# Substitutions in a minibinder against phosphopantetheine adenylyltransferase

The target is phosphopantetheine adenylyltransferase from Mollicutes, an enzyme of coenzyme A biosynthesis. The site is a surface of helices and loops where hydrophobic and charged side chains lie side by side.

Target sequence: MKIAIYPGSFDPFHQGHLNVVRKASLLFDRLYIVVSRNINKTTSFKLDSRVRLITEVTKDIKNVEVIRNDDKLTTDIAKLVDAKYIIRGLRNKNDFDYELAYYDGFKSLDPNIEVIYFISSSQTRALSSSTIKEIEFFKKD

Starting 84-residue binder: SLLNNPESRSEIRNVAMALLLIVQQRGLESYSFTEKLSDSGEEITVTVRVTDPNDPNGYEVEVTDESGKIETVPAIDLFAELDQ

This is the structural model for those sequences.
């Protein structure tokens, strides 16, 4: 039985997160969305509200469940639900260095855990002014 | 006005984003959620409603305050603030 967790603050949960859930739900027998407190924000969207709304968003995806996480390490949650896989999203270049450190941390805590990355769909990313200028720059030649 | 206050507007936008997904994923015409504002503790109800099922931007956000006063904004106007 292939079990994965998808951890995050999801503050707020958006289409990019839902796209990752859909992709992961096709690959695993069970997917747990682990909704954590946002330690870095003092005025975050309430954890209880986020859990309830994410549950409603994903209600019709049969192999998806939502877990509230107040204070546990991601690897401890994985052990509690017998998950061997951690799902992560990768949105942009700035995320990449942090994700490498995060991966190293997971492996140091549990060498048998696997981390699977999904790149966010461009449908949910707005093009920046700098991205548009770059496209126009390369079209000149 | 709740939609003119930057802090309450931001919280409403966060709730509305999740409600939009619920409406889209479950094929609903509308969905409502009651939330307490962090600043005031005021209990508000946020509703996302389909206004045109053939328009990818055919959604509106309705906010009802404690007194029952209703404010409505197109969802695209509320979410466009996240881009820049």

The binder meets the site with its first helix and first strand. Every structure and binding change here is computed, and none is measured. Each candidate is compared with the reference, the best design so far, and a substitution carries forward only if it improves on that design.

## E35G

Binder E35, on the first strand, hydrogen-bonds to target S49. What happens to predicted affinity when E35G is introduced?

It falls. Glycine makes no lasting contact, and binder K36 loses its backbone hydrogen bond to target K46. A new bond from binder R26 to the backbone of target E56 apparently cannot make up for the loosened strand.

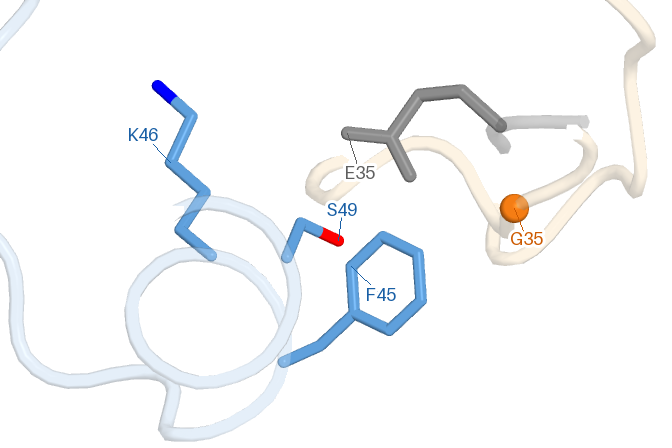
E35G near target F45, K46 and S49, with the old side chain gray, the new residue orange and target residues blue. Here and below, any dashes link polar atoms that lie close in one sampled model; a bond that most other predictions lack is treated as absent in the text.

## I22M

Binder I22, on the first helix, rests against target E56 and V57. In the model, does I22M tighten or loosen the complex?

It loosens it. Methionine keeps the same neighbors, but binder R26 trades its salt bridge with target E56 for a backbone hydrogen bond, and binder F33 leaves target S49. The longer side chain may unsettle the surrounding contacts.

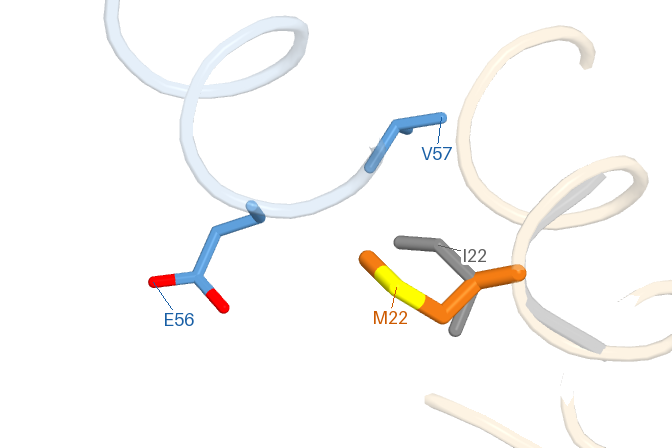
I22M beside target E56 and V57, with the old binder overlaid on the new pose.

## V50E

Binder V50 sits on the second strand, without sustained target contact. Is a gain, a loss or no change predicted from V50E?

A gain, and this candidate becomes the reference. E50 makes no steady contact either, but the pose shifts: binder E11 and E35 form salt bridges with target K46, while binder N14 and V15 leave target F45. The benefit is probably indirect, through those charge pairs.

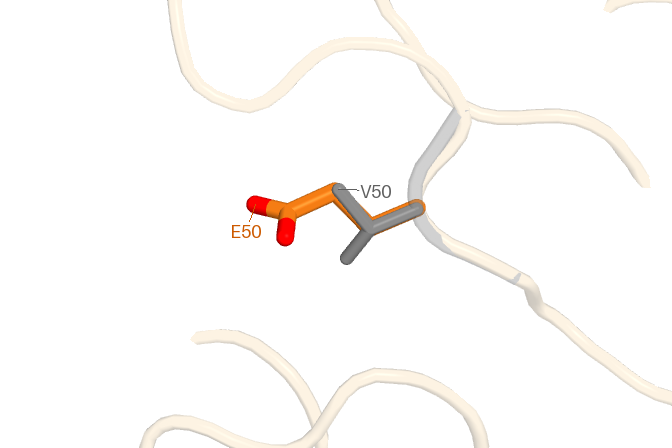
V50E with the old binder overlaid on the new pose and no target residue near enough to draw.

## D83N

Binder D83 lies in a loop and does not engage the target. Would swapping the reference for the D83N variant improve predicted binding?

No, it is a lateral change. The pose shifts and binder Y31 meets target E56, but N83 stays out of the interface, where its lost charge seems to matter little.

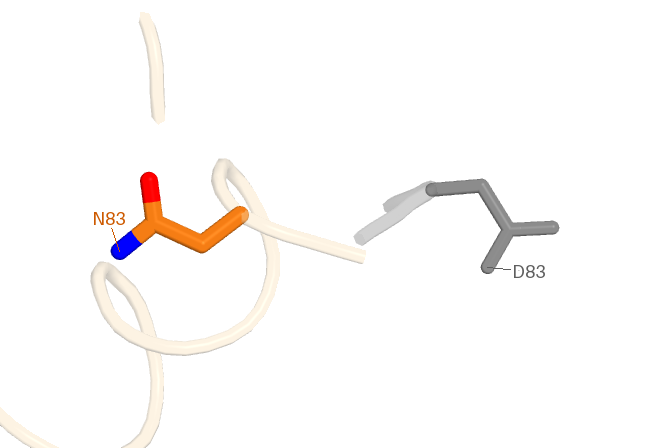
D83N with the old binder overlaid on the new pose and no target residue in range.

## R26D

Binder R26, on the first helix, forms a salt bridge with target E56 but lies near the similarly charged target K59. How does predicted affinity respond to R26D?

It falls sharply. Aspartate pairs with target K59 but also approaches the target's acidic E56 and D60. The pose shifts, and binder Q25 leaves target L18. Repulsion and the lost bridge probably outweigh the new pairing.

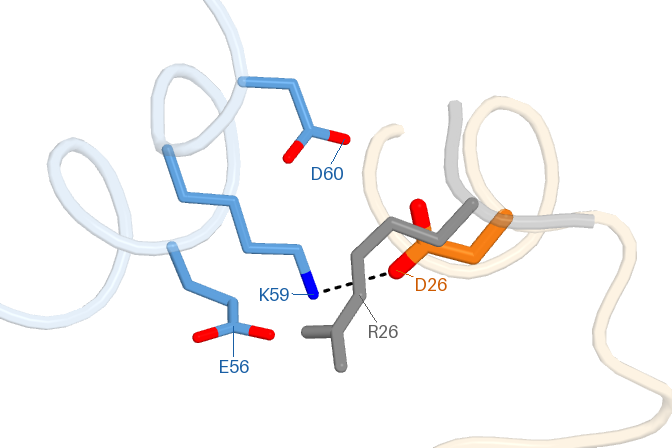
R26D with target E56, K59 and D60.

## L19M

Binder L19, on the first helix, only grazes target L53. Does L19M tighten or loosen the modelled complex?

It tightens it, and L19M joins V50E in the reference. Methionine also just brushes target L53, but the pose shifts and binder I22 settles against that leucine. Better seating of the helix is a plausible cause.

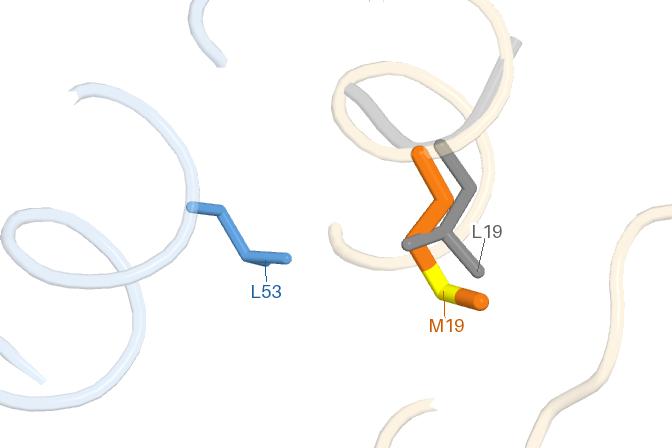
L19M beside target L53.

## E35K

Binder E35 still hydrogen-bonds to target S49. Does the model give a gain, a loss or no change from E35K?

A large loss. The model cannot place this candidate with confidence, so its contacts are unknown. A lysine close to target K46 would plausibly turn attraction into repulsion.

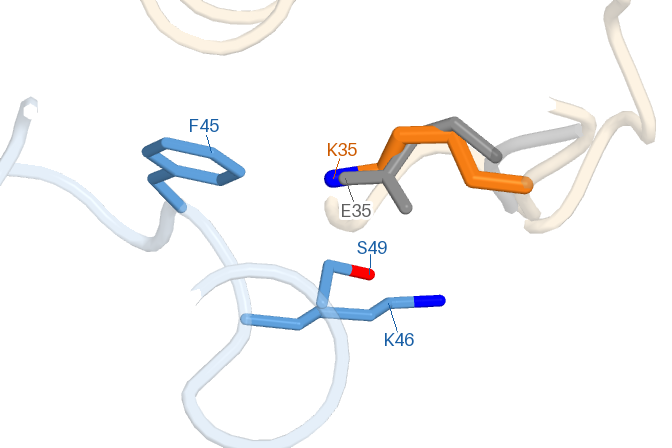
E35K overlaid on the earlier design's pose, with target F45, K46 and S49.

## A18Y

Binder A18, on the first helix, lies against target L53. Would replacing the reference with the A18Y variant improve predicted binding?

No, it is a major setback. Tyrosine hydrogen-bonds to the backbone of target F10 and touches target P12, F13, F45, R50, L53 and I54. However, binder N14 loses target P12, and binder I22 loses target L53. The ring may wedge the helix away from its other contacts.

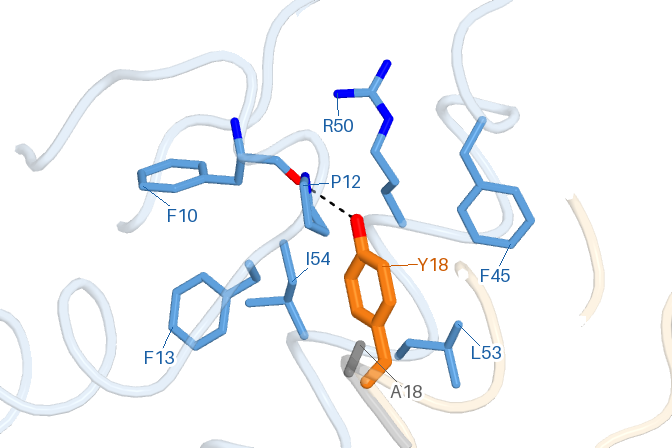
A18Y among target F10, P12, F13, F45, R50, L53 and I54.

## F33L

Binder F33, on the first strand, lies across target S49, R52 and L53. What happens to predicted affinity with F33L?

It drops steeply. Leucine keeps only target L53, and a new salt bridge from binder E35 to target R52 does not compensate. The broad aromatic ring seems to cover a surface that leucine cannot span.

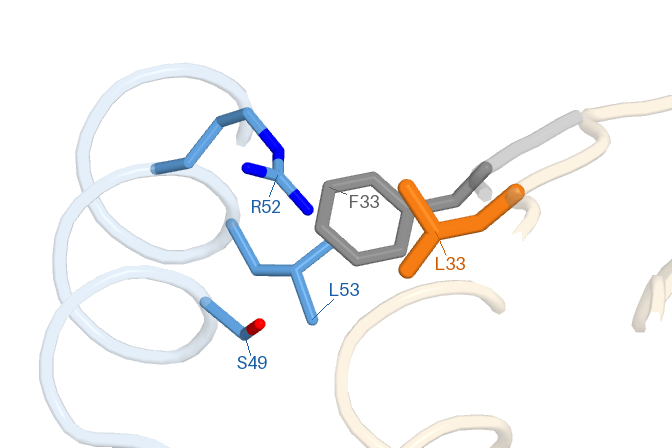
F33L with target S49, R52 and L53.

## A18I

The methyl group of binder A18 touches target L53. In the model, does A18I tighten or loosen the complex?

Neither to any clear degree, so alanine stays. Isoleucine reaches target F13 and I54 as well as L53, and binder Q25 meets target V57. The cost of fitting extra bulk may cancel the added packing.

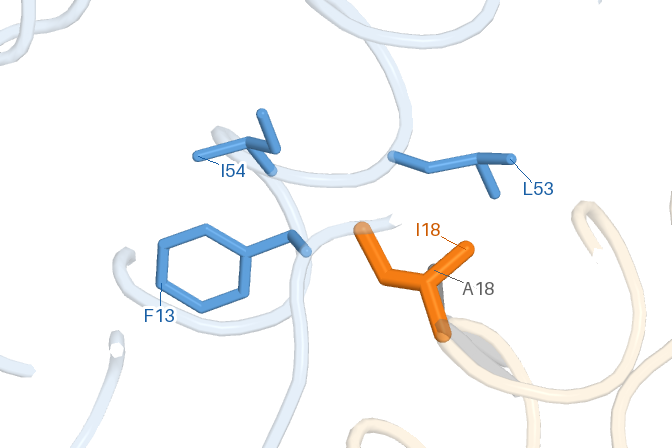
A18I with target F13, L53 and I54.

## V15F

Binder V15, on the first helix, touches target F45, though this contact comes and goes between models. Is a gain, a loss or no change expected from V15F?

A loss. Phenylalanine also touches target F45, while binder L21 gains target L18 and binder E35 pairs with target R52. These contacts do not explain the decline.

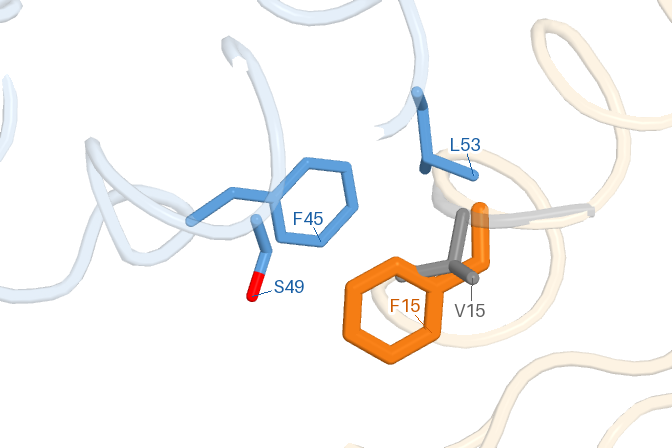
V15F near target F45, S49 and L53.

## A18G

Binder A18 remains against target L53. Would trading the reference for the A18G variant improve computed binding?

No, it is a severe setback. Glycine has no stable contact with the target. Removing the methyl group probably leaves a gap, and glycine may also destabilize the helix.

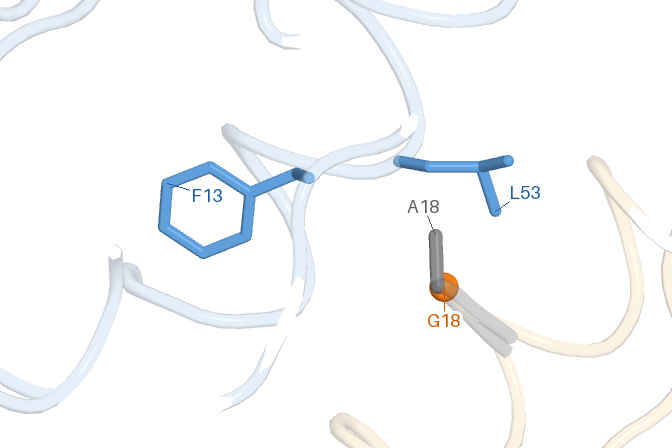
A18G near target F13 and L53.

## N14I

Binder N14, on the first helix, rests on target P12. What does N14I do to predicted affinity?

It lowers it greatly. Isoleucine still touches target P12, and the otherwise unchanged contacts leave the drop unexplained.

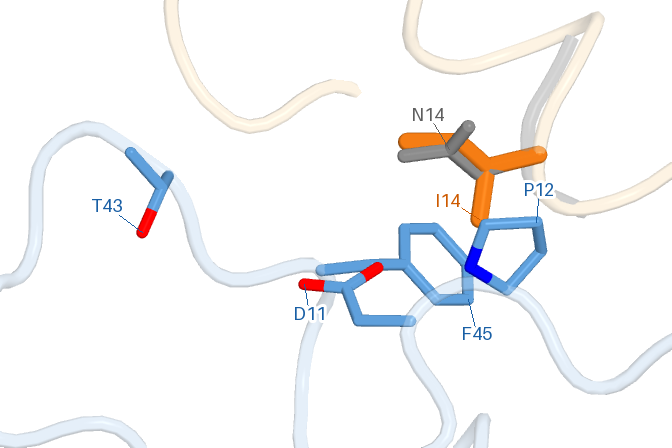
N14I near target D11, P12, T43 and F45.

## T45E

Binder T45, on the second strand, has no persistent partner on the target. Does T45E tighten or loosen the modelled complex?

It tightens it, and the reference now carries V50E, L19M and T45E. Binder E45 stays out of contact, while binder V15 gains target L53. Added negative charge may suit the target's basic K46 and R52 at a distance, though no direct contact shows this.

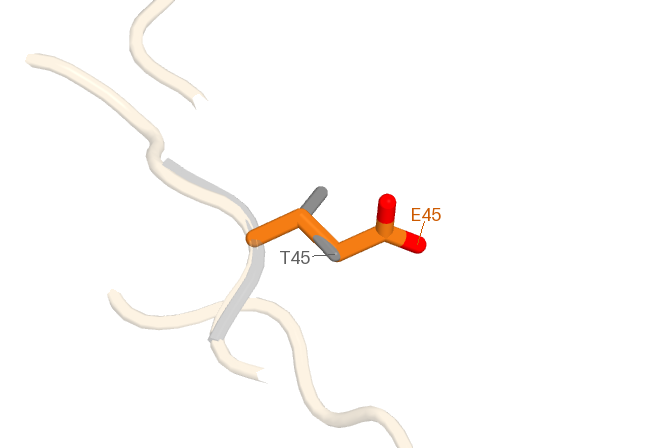
T45E, with no target residue close enough to show.

## Q25Y

Binder Q25, on the first helix, touches target L18 and hydrogen-bonds to target R22. Gain, loss or no change in predicted binding from Q25Y?

A loss. Tyrosine lies against target L18, R22 and I61 but lacks the hydrogen bond. Binder E11, N14 and V15 pick up target F45, while binder E11, V15 and M17 lose target K46, L53 and H14, respectively. The new packing seems a poor exchange for the polar bonds.

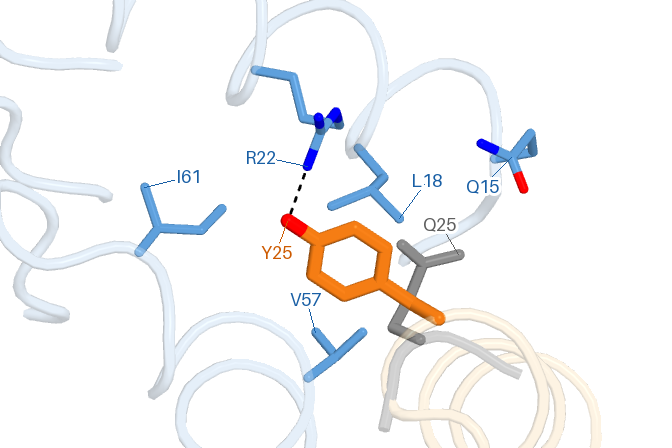
Q25Y with target Q15, L18, R22, V57 and I61.

## S10A

Binder S10, on the first helix, makes no consistent target contact. Would swapping the reference for the S10A variant improve predicted binding?

No, the result is about the same. Alanine also stays clear of the target, suggesting that the serine hydroxyl contributes little.

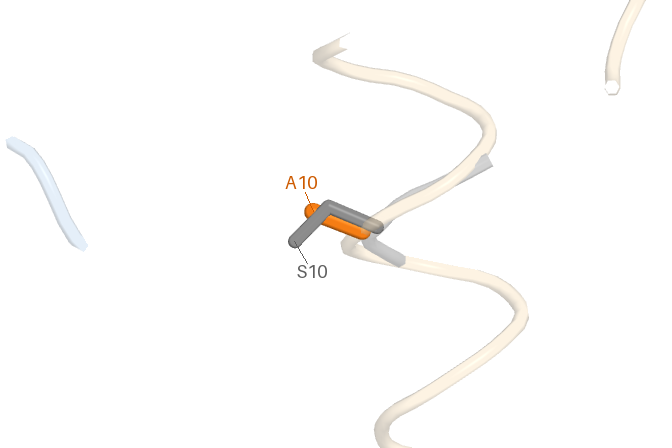
S10A, with no target residue near enough to draw.

## F33L with T45E present

Binder F33 still covers target S49, R52 and L53. What happens to predicted affinity when F33L enters the updated reference?

Again it falls sharply. Leucine only skims target L53, and binder V15 and I22 lose that residue altogether. Binder E35 switches its salt bridge from target K46 to R52. The ring appears important in both backgrounds.

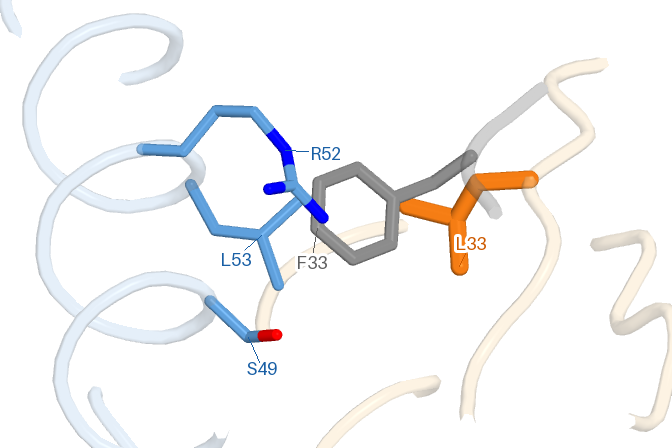
F33L beside target S49, R52 and L53.

## E35F

Binder E35 lies against target K46, forms a salt bridge with it and hydrogen-bonds to target S49. In the model, does E35F tighten or loosen the complex?

It loosens it greatly. Phenylalanine merely brushes target S49, and binder E11 also loses its bridge to target K46. Target F45 gains binder E11, N14 and V15 but loses binder K36. As with glycine and lysine, the missing carboxylate is the likely cause.

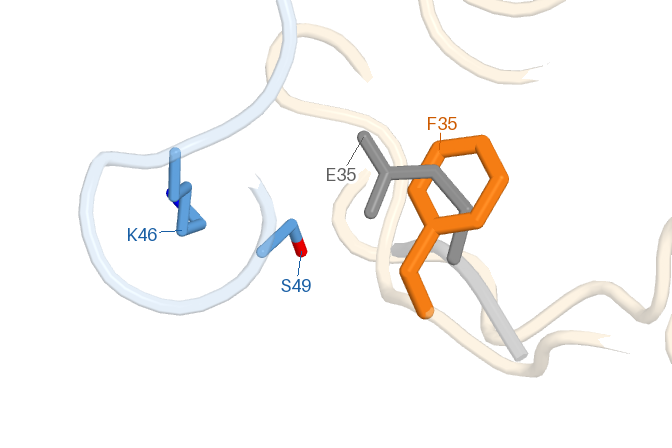
E35F with target K46 and S49.

## The design with L19M, T45E and V50E

The best design overall carries L19M, T45E and V50E. It is predicted to bind far better than the starting binder, and its interface is modelled with confidence.

Final sequence: SLLNNPESRSEIRNVAMAMLLIVQQRGLESYSFTEKLSDSGEEIEVTVRETDPNDPNGYEVEVTDESGKIETVPAIDLFAELDQ

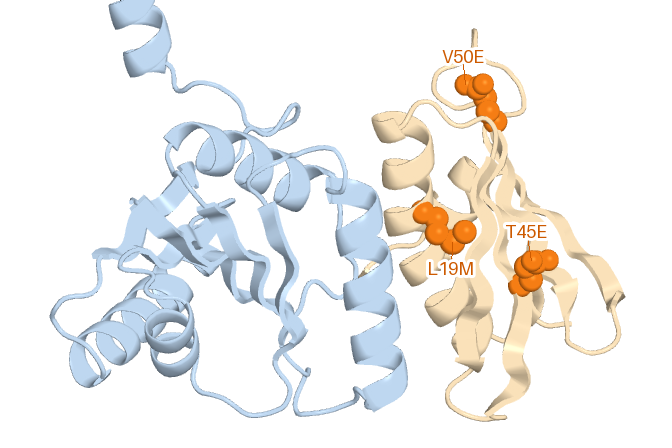
The final complex, with the target pale blue, the binder pale orange and the side chains that differ from the start as orange spheres.

## What this target wants from a binder

The predictions favor a hydrophobic center around target L53, met by binder V15, A18, I22 and F33. Binder M17 and L21, never varied here, extend the packing across target P12 to Q15. In the binder, position 33 favors an aromatic ring over leucine. Position 18 accepts alanine or isoleucine but fares badly with glycine or tyrosine, and positions 15 and 22 do better with valine and isoleucine than with phenylalanine and methionine, respectively.

Around that center, the predictions favor matched polar partners: binder E35 with target K46 and S49, binder E11 with target K46, binder Q25 with target R22, and binder R26 with target E56. They argue against reversing the charge at binder positions 26 or 35, placing aromatic rings at 25 or 35, or replacing N14 with isoleucine.

All the predicted gains come from positions with little or no direct contact: methionine at the edge of the interface and glutamates on the second strand. The model thus favors preserving the central contacts and adjusting their surroundings, since a side chain that touches more of the target does not necessarily improve predicted binding.